# Reading a Helical Interface on SixA, Problem by Problem

Trp14, a broad aromatic side chain in a loop of the target, is a natural landmark on this surface. The target is phosphohistidine phosphatase SixA, and the binder is an 85-residue minibinder of helices. In the starting model, Tyr28 and Leu31 of the binder's first helix pack on Trp14. Further along that helix, Leu39 meets the target's Pro17, while Arg14 and Arg21 pair with the target's acidic Glu109. The third helix brings Arg74 to the target's Glu125, and the chain ends beside the target's Ser12 and Arg24.

Structures and changes in binding alike come from a prediction model's view of the interface; nothing here was measured in a lab.

Target sequence: MKTLLLMRHAKSDWGDPRLPDSARPLNARGRRAATALGHWLRAQNLHPDQILCSSSVRTRETCARLKLDTAPDLIDSLYLAEADEMLAVLRRASGDLVLMLGHNPGIAEFAALLVAKAPDHDRFEDYPTGATLLVQFDIADWSALQPGTGSALHFLTPHDLP

Starting binder, the first template: MMSPEQEDYRRRLREIYKAYRALQGAIYDALRERARAALQGGGGAAEIEAVDRWIADEIERAARTFPDPEDRERFLRSMESFLDS

The two are predicted to dock like this:
């Protein structure tokens, strides 16, 4: 059994036009959402043993706010990655519960690619900031991962959190 | 095993995501220009309006590439969420 948490970064700030896109930080709402997502992970007893994080500031800040015990692997190729690149990265993972932090539209496409059946949530298709899929695969090694085989156990957005 | 309906749905979504990716860089650049104009205070209002109009026009142009009205509506909904980053 291998399990994936697939999370889009929380809401970012557009206020500083001097920053390149990769350097935009979270805004205040995004920081609160990331904190709430971290609380949700702990309440679900979900403790990632490997984190594959896009190298952008907004994904790194989302990860830091989750307050996890595992340090992220920062992966440049996940920045604005297409679904095929996300699949290639995930197939090289070694953890049993992997968190991947990425960006739209690639992350929405990747989520749809992975699941055998889309979760019953009206925001799954457009994958808003902070959206998180928990999906499980009956495989012994990530290198055996096949599209369309994942069992979606949860899907939520920060709006769903108390 | 995916059904033919599931395969068609994923293919249609892939086309929507492809259209977004084609615009993403240019729209992000426009949003930075919008932020720059906002820092000018009242002097930037015309530039903000011009940027907003350009973004709307580009989204509409991309939506017209989808002959199926359902796909056009799906693209427009997804675009709002994709841009709200």
């Amino acid at each position: 059994m291998k399990t994936l948490l697939l999370m889009r970064h929380a809401k970012s700030d557009w206020g500083d036009p001097r920053l390149p896109d990769s350097a935009r930080p979270l805004n205040a709402r995004g920081r609160r959402a990331a904190t709430a997502l971290g609380h949700w992970l702990r309440a679900q007893n979900l403790h990632p043993d490997q984190i594959l994080c896009s190298s952008s500031v907004r994904t790194r800040e989302t990860c830091a706010r989750l307050k996890l015990d595992t340090a992220p692997d920062l992966i440049d190729s996940l920045y604005l990655a297409e679904a095929d690149e996300m699949l290639a990265v995930l197939r090289r993972a070694s953890g049993d519960l992997v968190l991947m932090l990425g960006h739209n539209p690639g992350i929405a496409e990747f989520a749809a690619l992975l699941v055998a059946k889309a979760p019953d949530h009206d925001r799954f298709e457009d994958y808003p900031t902070g959206a998180t899929l928990l999906v499980q695969f009956d495989i012994a090694d990530w290198s055996a991962l096949q599209p369309g085989t994942g069992s979606a156990l949860h899907f939520l957005t920060p709006h769903d959190l108390p | 095993m995916m059904s033919p309906e599931q395969e068609d749905y994923r293919r249609r979504l892939r086309e929507i995501y492809k259209a977004y990716r084609a615009l993403q860089g240019a729209i992000y650049d426009a949003l930075r220009e919008r932020a720059r104009a906002a820092l000018q205070g009242g002097g930037g209002a015309a530039e903000i309006e011009a940027v907003d109009r350009w973004i709307a026009d580009e989204i509409e142009r991309a939506a017209r590439t989808f002959p199926d009205p359902e796909d056009r509506e799906r693209f427009l909904r997804s675009m709002e969420s994709f841009l709200d980053s």

Each problem changes the current template, which is replaced only when a variant is predicted to do better.

## 1. Arg21Leu and Ser81His

How would binding to the target shift if the binder took on Arg21Leu and Ser81His?

Result: It would probably weaken, and by a large margin. In the template, Arg21 forms salt bridges with the target's Glu82 and Glu109, and Ser81 hydrogen-bonds to the backbone of Asp126. The variant's model is too uncertain to show what replaces them. Leucine has no charge to offer the two glutamates, which may be part of the loss. The template stays.

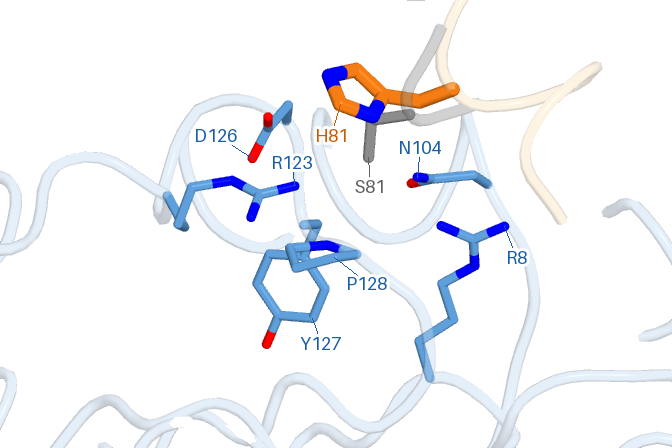
Close-up of Ser81His, with the old side chain in gray, the new one in orange, and target residues including Arg8, Asn104 and Asp126 in blue. These views use one predicted model apiece and draw its polar contacts as dashes; the description keeps to bonds found in a majority of the models.

## 2. Arg74Glu and Asp84Asn

Is the Arg74Glu and Asp84Asn variant going to bind the target worse?

Result: Yes, much worse, by prediction. Both template residues, on the third helix, make salt bridges: Arg74 with the target's Glu125, Asp84 with its Lys11. No reliable interface is modelled for the variant. A plausible reason is charge, since Glu74 would face another glutamate and Asn84 is neutral. The template is unchanged.

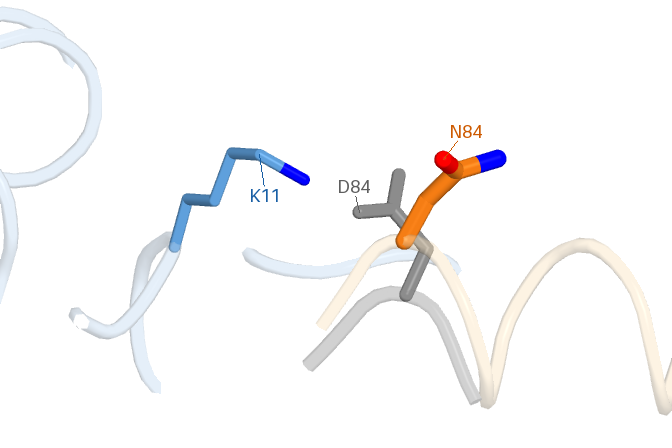
Close-up of Asp84Asn beside the target's Lys11.

## 3. Tyr20Arg and Leu39Phe

Determine whether the Tyr20Arg and Leu39Phe variant retains, exceeds, or falls short of the template's binding.

Result: It is predicted to fall far short. Tyr20, on the first helix, packs on the target's Pro105. Arg20 still does, and reaches Asn104 too, but it comes near the target's Arg8, where like charges probably repel. Phe39 keeps Leu39's packing on Pro17. Elsewhere, the binder's Phe82 loses its contacts with Asn104, Pro105 and Asp126. The template carries on as before.

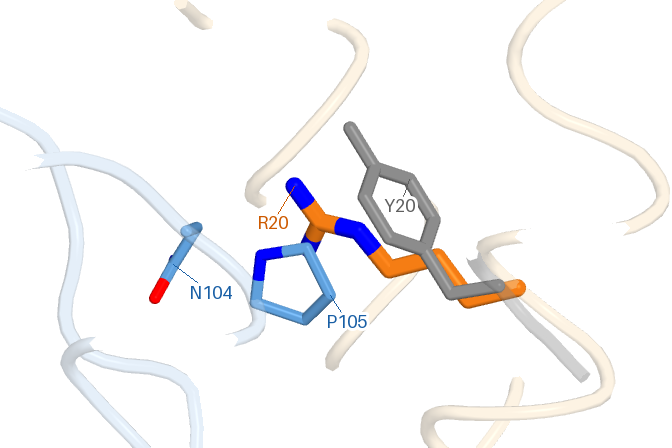
Close-up of Tyr20Arg with the target's Asn104 and Pro105.

## 4. Arg21Phe, Leu31Glu and Arg32Phe

Say whether Arg21Phe, Leu31Glu and Arg32Phe together hurt or help the binder's binding to the target.

Result: They hurt, and the predicted loss is large. Phe21 still packs on the target's Glu82 and Pro105, but both of Arg21's salt bridges are gone. Glu31 keeps the contact with Trp14, and Phe32 packs on Trp14, Pro17 and Arg24, where Arg32 had only grazed the surface. The added aromatic contact evidently doesn't compensate, perhaps because the lost charge pairs matter more. None of the three mutations is kept.

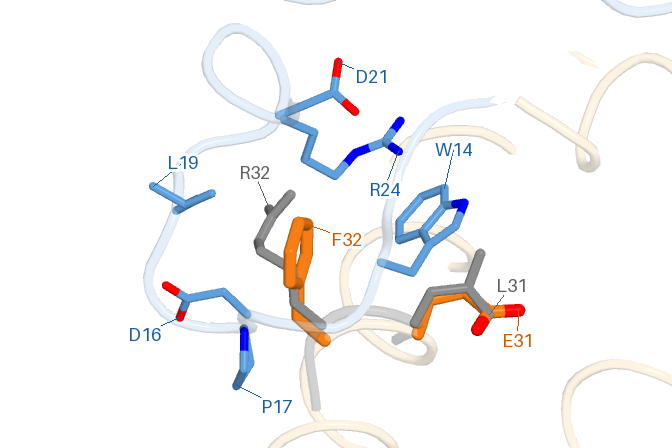
Close-up of Leu31Glu and Arg32Phe around the target's Trp14, Pro17 and Arg24.

## 5. Ser81Lys and Asp84Glu

Ser81Lys with Asp84Glu: keep or toss, binding-wise?

Result: Toss; binding is predicted to worsen, plainly though not drastically. Ser81 gives up its hydrogen bonds to the target's Arg8 and Asp126. Lys81 still packs on Asp126 but now lies close to Arg123, a likely source of repulsion. Glu84 has the same charge as Asp84, yet the salt bridge with Lys11 is replaced by a hydrogen bond from the binder's backbone. The template remains in place.

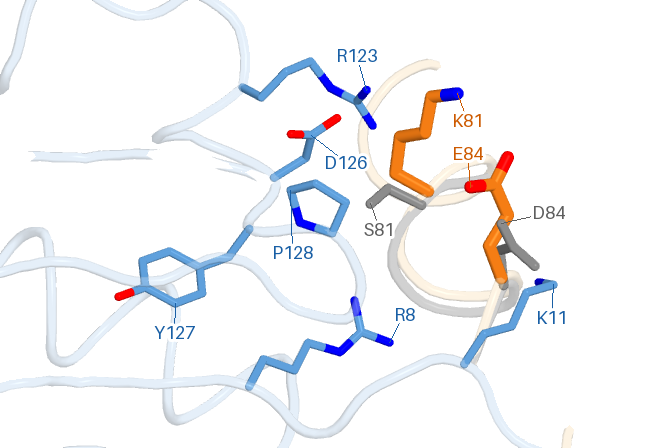
Close-up of Ser81Lys and Asp84Glu, with target residues including Lys11, Arg123 and Asp126.

## 6. Tyr9Asp, Arg74Gln and Phe82Tyr

How would binding to the target shift if the binder took on Tyr9Asp, Arg74Gln and Phe82Tyr?

Result: It would probably weaken greatly. Tyr9 and Arg74 both engage the target's Glu125, one by a hydrogen bond and the other by a salt bridge, while Phe82 packs on Asn104, Pro105 and Asp126. The new contacts can't be read from so uncertain a model. An acidic Asp9 near Glu125 is likely unfavorable, and Gln74 lacks the charge to offset it. The template holds.

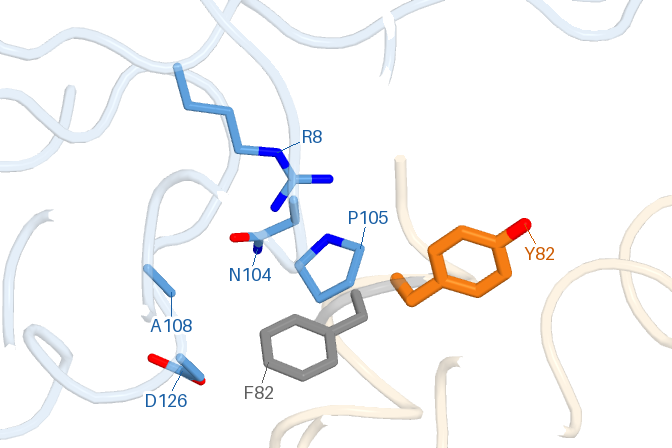
Close-up of Phe82Tyr near the target's Asn104, Pro105 and Asp126.

## 7. Tyr28Trp, Arg32Leu and Arg74Phe

Is the Tyr28Trp, Arg32Leu and Arg74Phe variant going to bind the target worse?

Result: Yes, far worse, according to the model. Trp28 keeps Tyr28's packing on the target's Trp14 and Asp21 and adds Leu80; Leu32 settles on Trp14 and Pro17. Phe74 packs on Glu125 but can't form Arg74's salt bridge. Although Arg77 of the binder picks up a salt bridge with Glu125, the loss of charge at position 74 may still cost binding. The template is not replaced.

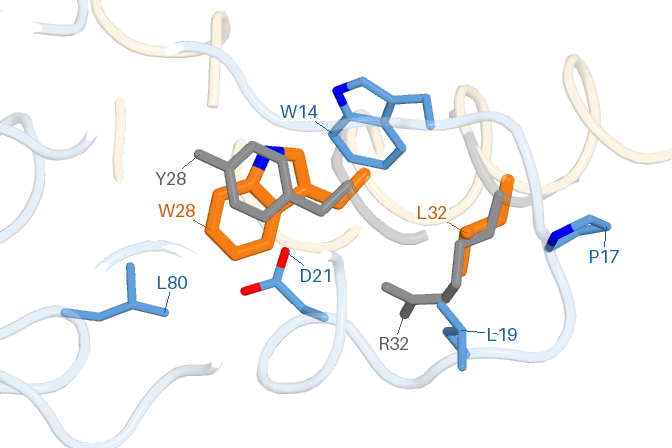
Close-up of Tyr28Trp and Arg32Leu with target residues including Trp14, Pro17 and Leu80.

## 8. Gln6Val and Leu13Val

Determine whether the Gln6Val and Leu13Val variant retains, exceeds, or falls short of the template's binding.

Result: It falls far short in the prediction. Gln6, near the start of the first helix, hydrogen-bonds to the backbone of the target's Ala116; Val6 finds no lasting partner. Leu13 packs on Glu125, whereas Val13 only grazes Glu109. Valine is smaller than either original residue and can't hydrogen-bond through its side chain, which probably contributes. The earlier template is retained.

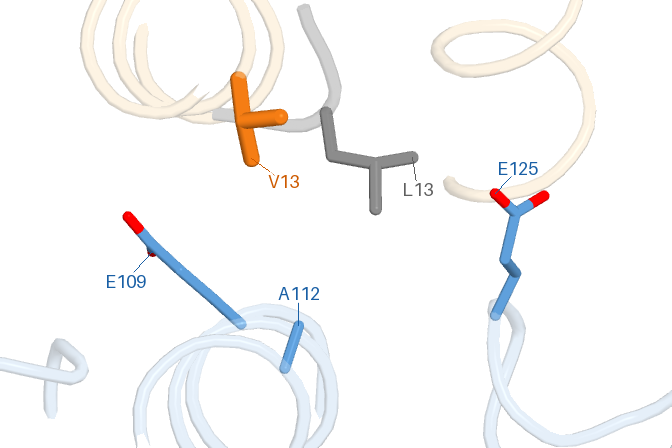
Close-up of Leu13Val with the target's Glu109, Ala112 and Glu125.

## 9. Gln6Leu, Tyr9Phe and Arg36Lys

Say whether Gln6Leu, Tyr9Phe and Arg36Lys together hurt or help the binder's binding to the target.

Result: They hurt, with a plain predicted loss. Leu6 packs on the target's Ala116 but gives up Gln6's hydrogen bond. Phe9 packs on Ala112 and Glu125 without Tyr9's hydrogen bond to Glu125. Lys36 stays against Pro17, as Arg36 did. The two missing polar contacts are the likeliest reason, though the trio can't be separated. The template goes forward untouched.

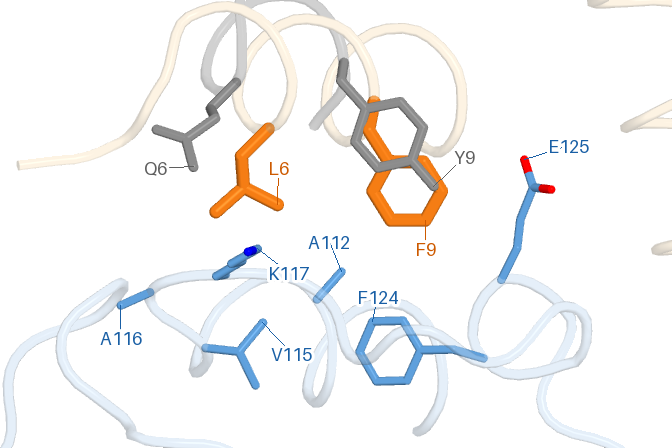
Close-up of Gln6Leu and Tyr9Phe, with target residues including Ala112, Ala116 and Glu125.

## 10. Tyr28Phe, Ser78Asn and Ser85Asp

Tyr28Phe, Ser78Asn and Ser85Asp: keep or toss, binding-wise?

Result: Keep; binding is predicted to improve. Phe28 retains Tyr28's packing on the target's Trp14 and Asp21. Asn78 hydrogen-bonds to Glu125 and packs on Asp126, which Ser78 had hardly met. At the chain's end, Ser85 hydrogen-bonded to Ser12 and Arg24; Asp85 keeps the Ser12 bonds, adds one to His9, and forms salt bridges with Arg8, Arg24 and Arg58. A negative charge among three arginines probably helps, despite Asp21 nearby, but the gain belongs to the trio. All three mutations enter the template.

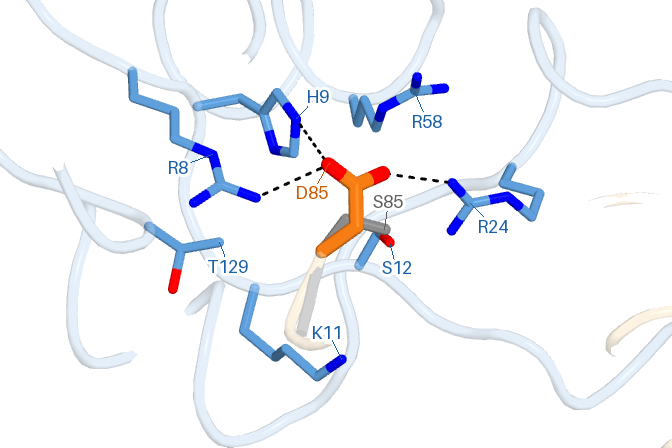
Close-up of Ser85Asp among target residues including Arg8, His9, Arg24 and Arg58.

## 11. Leu31Lys and Ala62Gly

How would binding to the target shift if the binder took on Leu31Lys and Ala62Gly?

Result: It would probably not shift. Lys31 packs on the target's Trp14 just as Leu31 does, and position 62, on the second helix, has no steady target contact before or after. Lysine's long carbon chain may be enough to preserve the packing. Neither mutation is carried forward here.

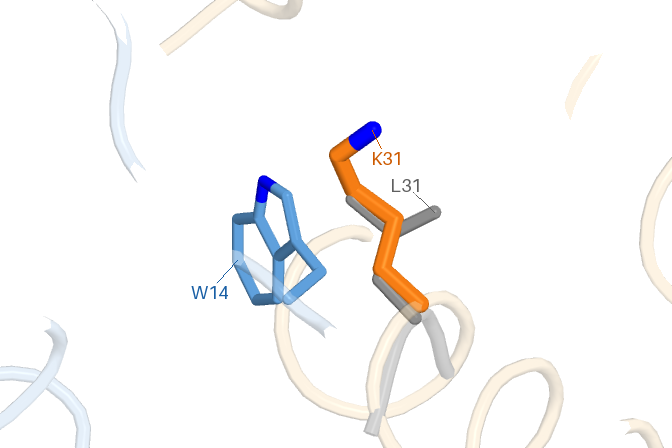
Close-up of Leu31Lys against the target's Trp14.

## 12. Arg14Thr, Arg21Lys and Arg77Glu

Is the Arg14Thr, Arg21Lys and Arg77Glu variant going to bind the target worse?

Result: Yes, and the predicted drop is large. In the current template, Arg21 pairs with the target's Glu82, Arg14 just touches Glu109, and Arg77 skims Glu125 and Asp126. The variant's pose is too doubtful to interpret. Glu77 would put a negative charge near two acidic residues, one probable problem among the three changes. The template keeps its arginines.

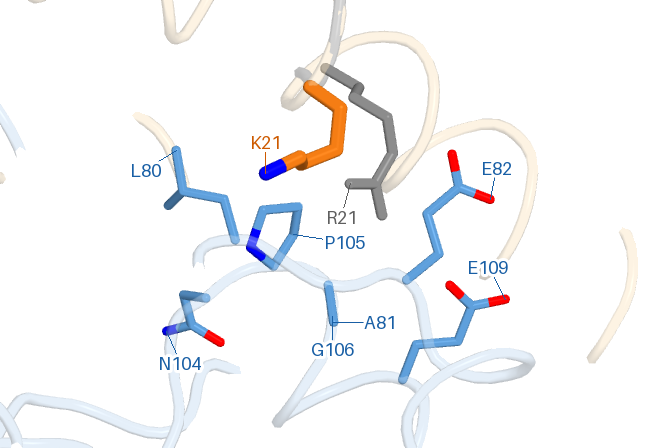
Close-up of Arg21Lys, the variant laid onto the earlier design's pose, with target residues including Glu82, Pro105 and Glu109.

## 13. Leu39Val and Ser81Thr

Determine whether the Leu39Val and Ser81Thr variant retains, exceeds, or falls short of the template's binding.

Result: It is expected to fall plainly short. Val39 loses Leu39's packing on the target's Pro17. Thr81 gains hydrogen bonds to Arg8 and Asn104 and packs on Asn104 and Pro105, but Ser81's contacts with Asp126 disappear. Arg74 also drops its salt bridge with Glu125. Valine's shorter side chain may explain the gap at Pro17. The template is kept.

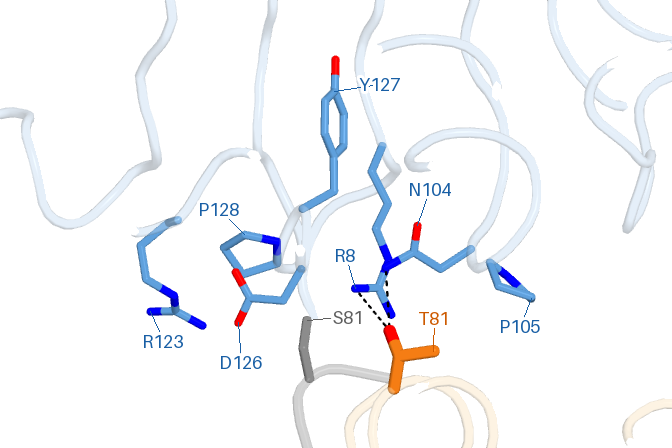
Close-up of Ser81Thr with target residues including Arg8, Asn104, Pro105 and Asp126.

## 14. Leu31Lys and Phe82Leu

Say whether Leu31Lys and Phe82Leu together hurt or help the binder's binding to the target.

Result: They help, by prediction. Lys31 again packs on the target's Trp14. Phe82 had packed on Asn104 and Pro105; Leu82 makes no steady contact, while the binder's Tyr20 gains Asn104 and Arg21 gains Pro105. The smaller leucine may leave room for these neighbors, but the contacts alone don't settle why the variant does better. Both mutations join the template.

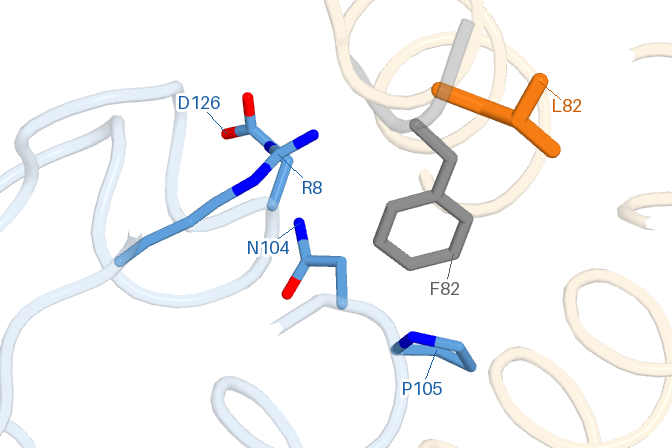
Close-up of Phe82Leu with the target's Arg8, Asn104, Pro105 and Asp126.

## 15. Arg14Ala and Leu39Arg

Arg14Ala with Leu39Arg: keep or toss, binding-wise?

Result: Either; predicted binding is about the same. Ala14 touches the target's Glu109 as lightly as Arg14 did. Arg39 still packs on Pro17 and gains a hydrogen bond to the backbone of Gly15, but it sits near the target's Arg18. That benefit and the like-charge cost may roughly cancel. The template stays without these mutations.

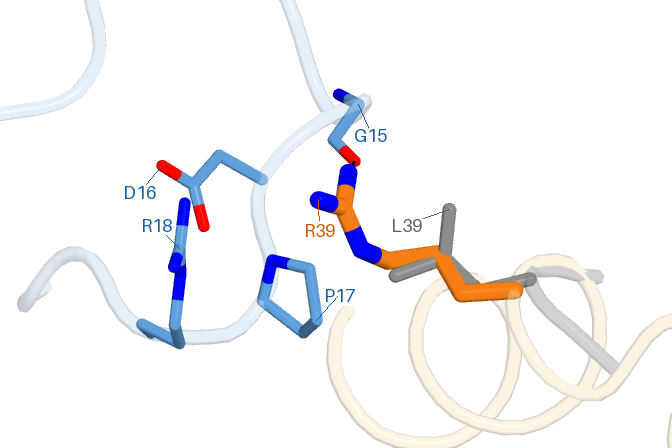
Close-up of Leu39Arg with the target's Gly15, Asp16, Pro17 and Arg18.

## 16. Tyr20Ile and Asn78His

How would binding to the target shift if the binder took on Tyr20Ile and Asn78His?

Result: It would likely weaken, plainly. Ile20 keeps Tyr20's packing on the target's Pro105 but loses Asn104. His78 still packs on Asp126 and adds contacts with Glu125, including a hydrogen bond to its backbone. Even so, Tyr17 loses its own hydrogen bond to that backbone. Isoleucine's smaller, non-aromatic side chain may cover less of the surface. The template stands.

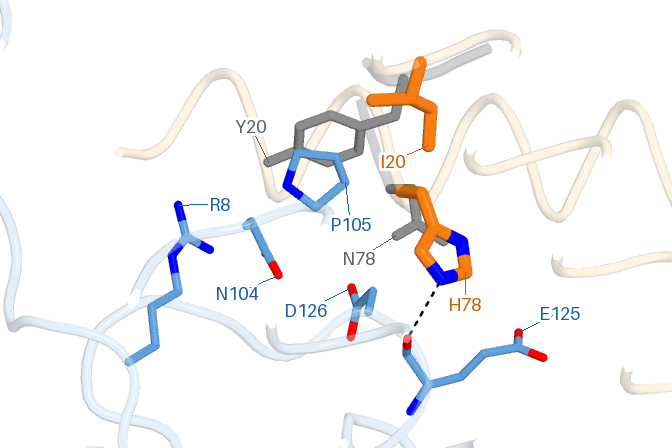
Close-up of Tyr20Ile and Asn78His, with target residues including Asn104, Pro105, Glu125 and Asp126.

## The best design and what the target wants

The best predicted design is the template from problem 14, carrying Tyr28Phe, Leu31Lys, Ser78Asn, Phe82Leu and Ser85Asp. Its predicted gain over the start is large.

Final binder: MMSPEQEDYRRRLREIYKAYRALQGAIFDAKRERARAALQGGGGAAEIEAVDRWIADEIERAARTFPDPEDRERFLRNMESLLDD

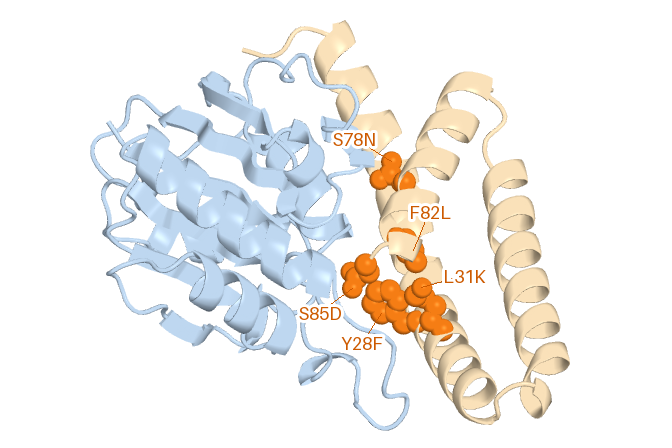
The whole final complex, with the target in pale blue, the binder in pale orange, and the side chains that differ from the start as orange spheres.

The predictions favor matching charge to each part of this target. Near Glu82, Glu109 and Glu125, they favor arginine at binder positions 21 and 74: every replacement tried there came in a much weaker variant, though always with other changes. Around Arg8, Arg24 and Arg58, aspartate at position 85 looks well suited, though it arrived with two other mutations. Asp84 suits Lys11.

Polar and aromatic contacts matter too. The predictions favor keeping Gln6, Tyr9, Tyr20 and Ser81, since all substitutions there fell in weaker variants. An aromatic residue at 28 and either leucine or lysine at 31 can cover Trp14. Position 39 accepts leucine or arginine against Pro17, while valine loses that contact. Position 14 seems to tolerate alanine. Leucine at 82 is favored, with its mechanism unresolved.

What to avoid is acidic side chains facing Glu125 and Asp126, basic ones near Arg8 or Arg123, and trading a charge pair for added greasy contact. Since most mutations were tested together, these are leanings to test, not rules.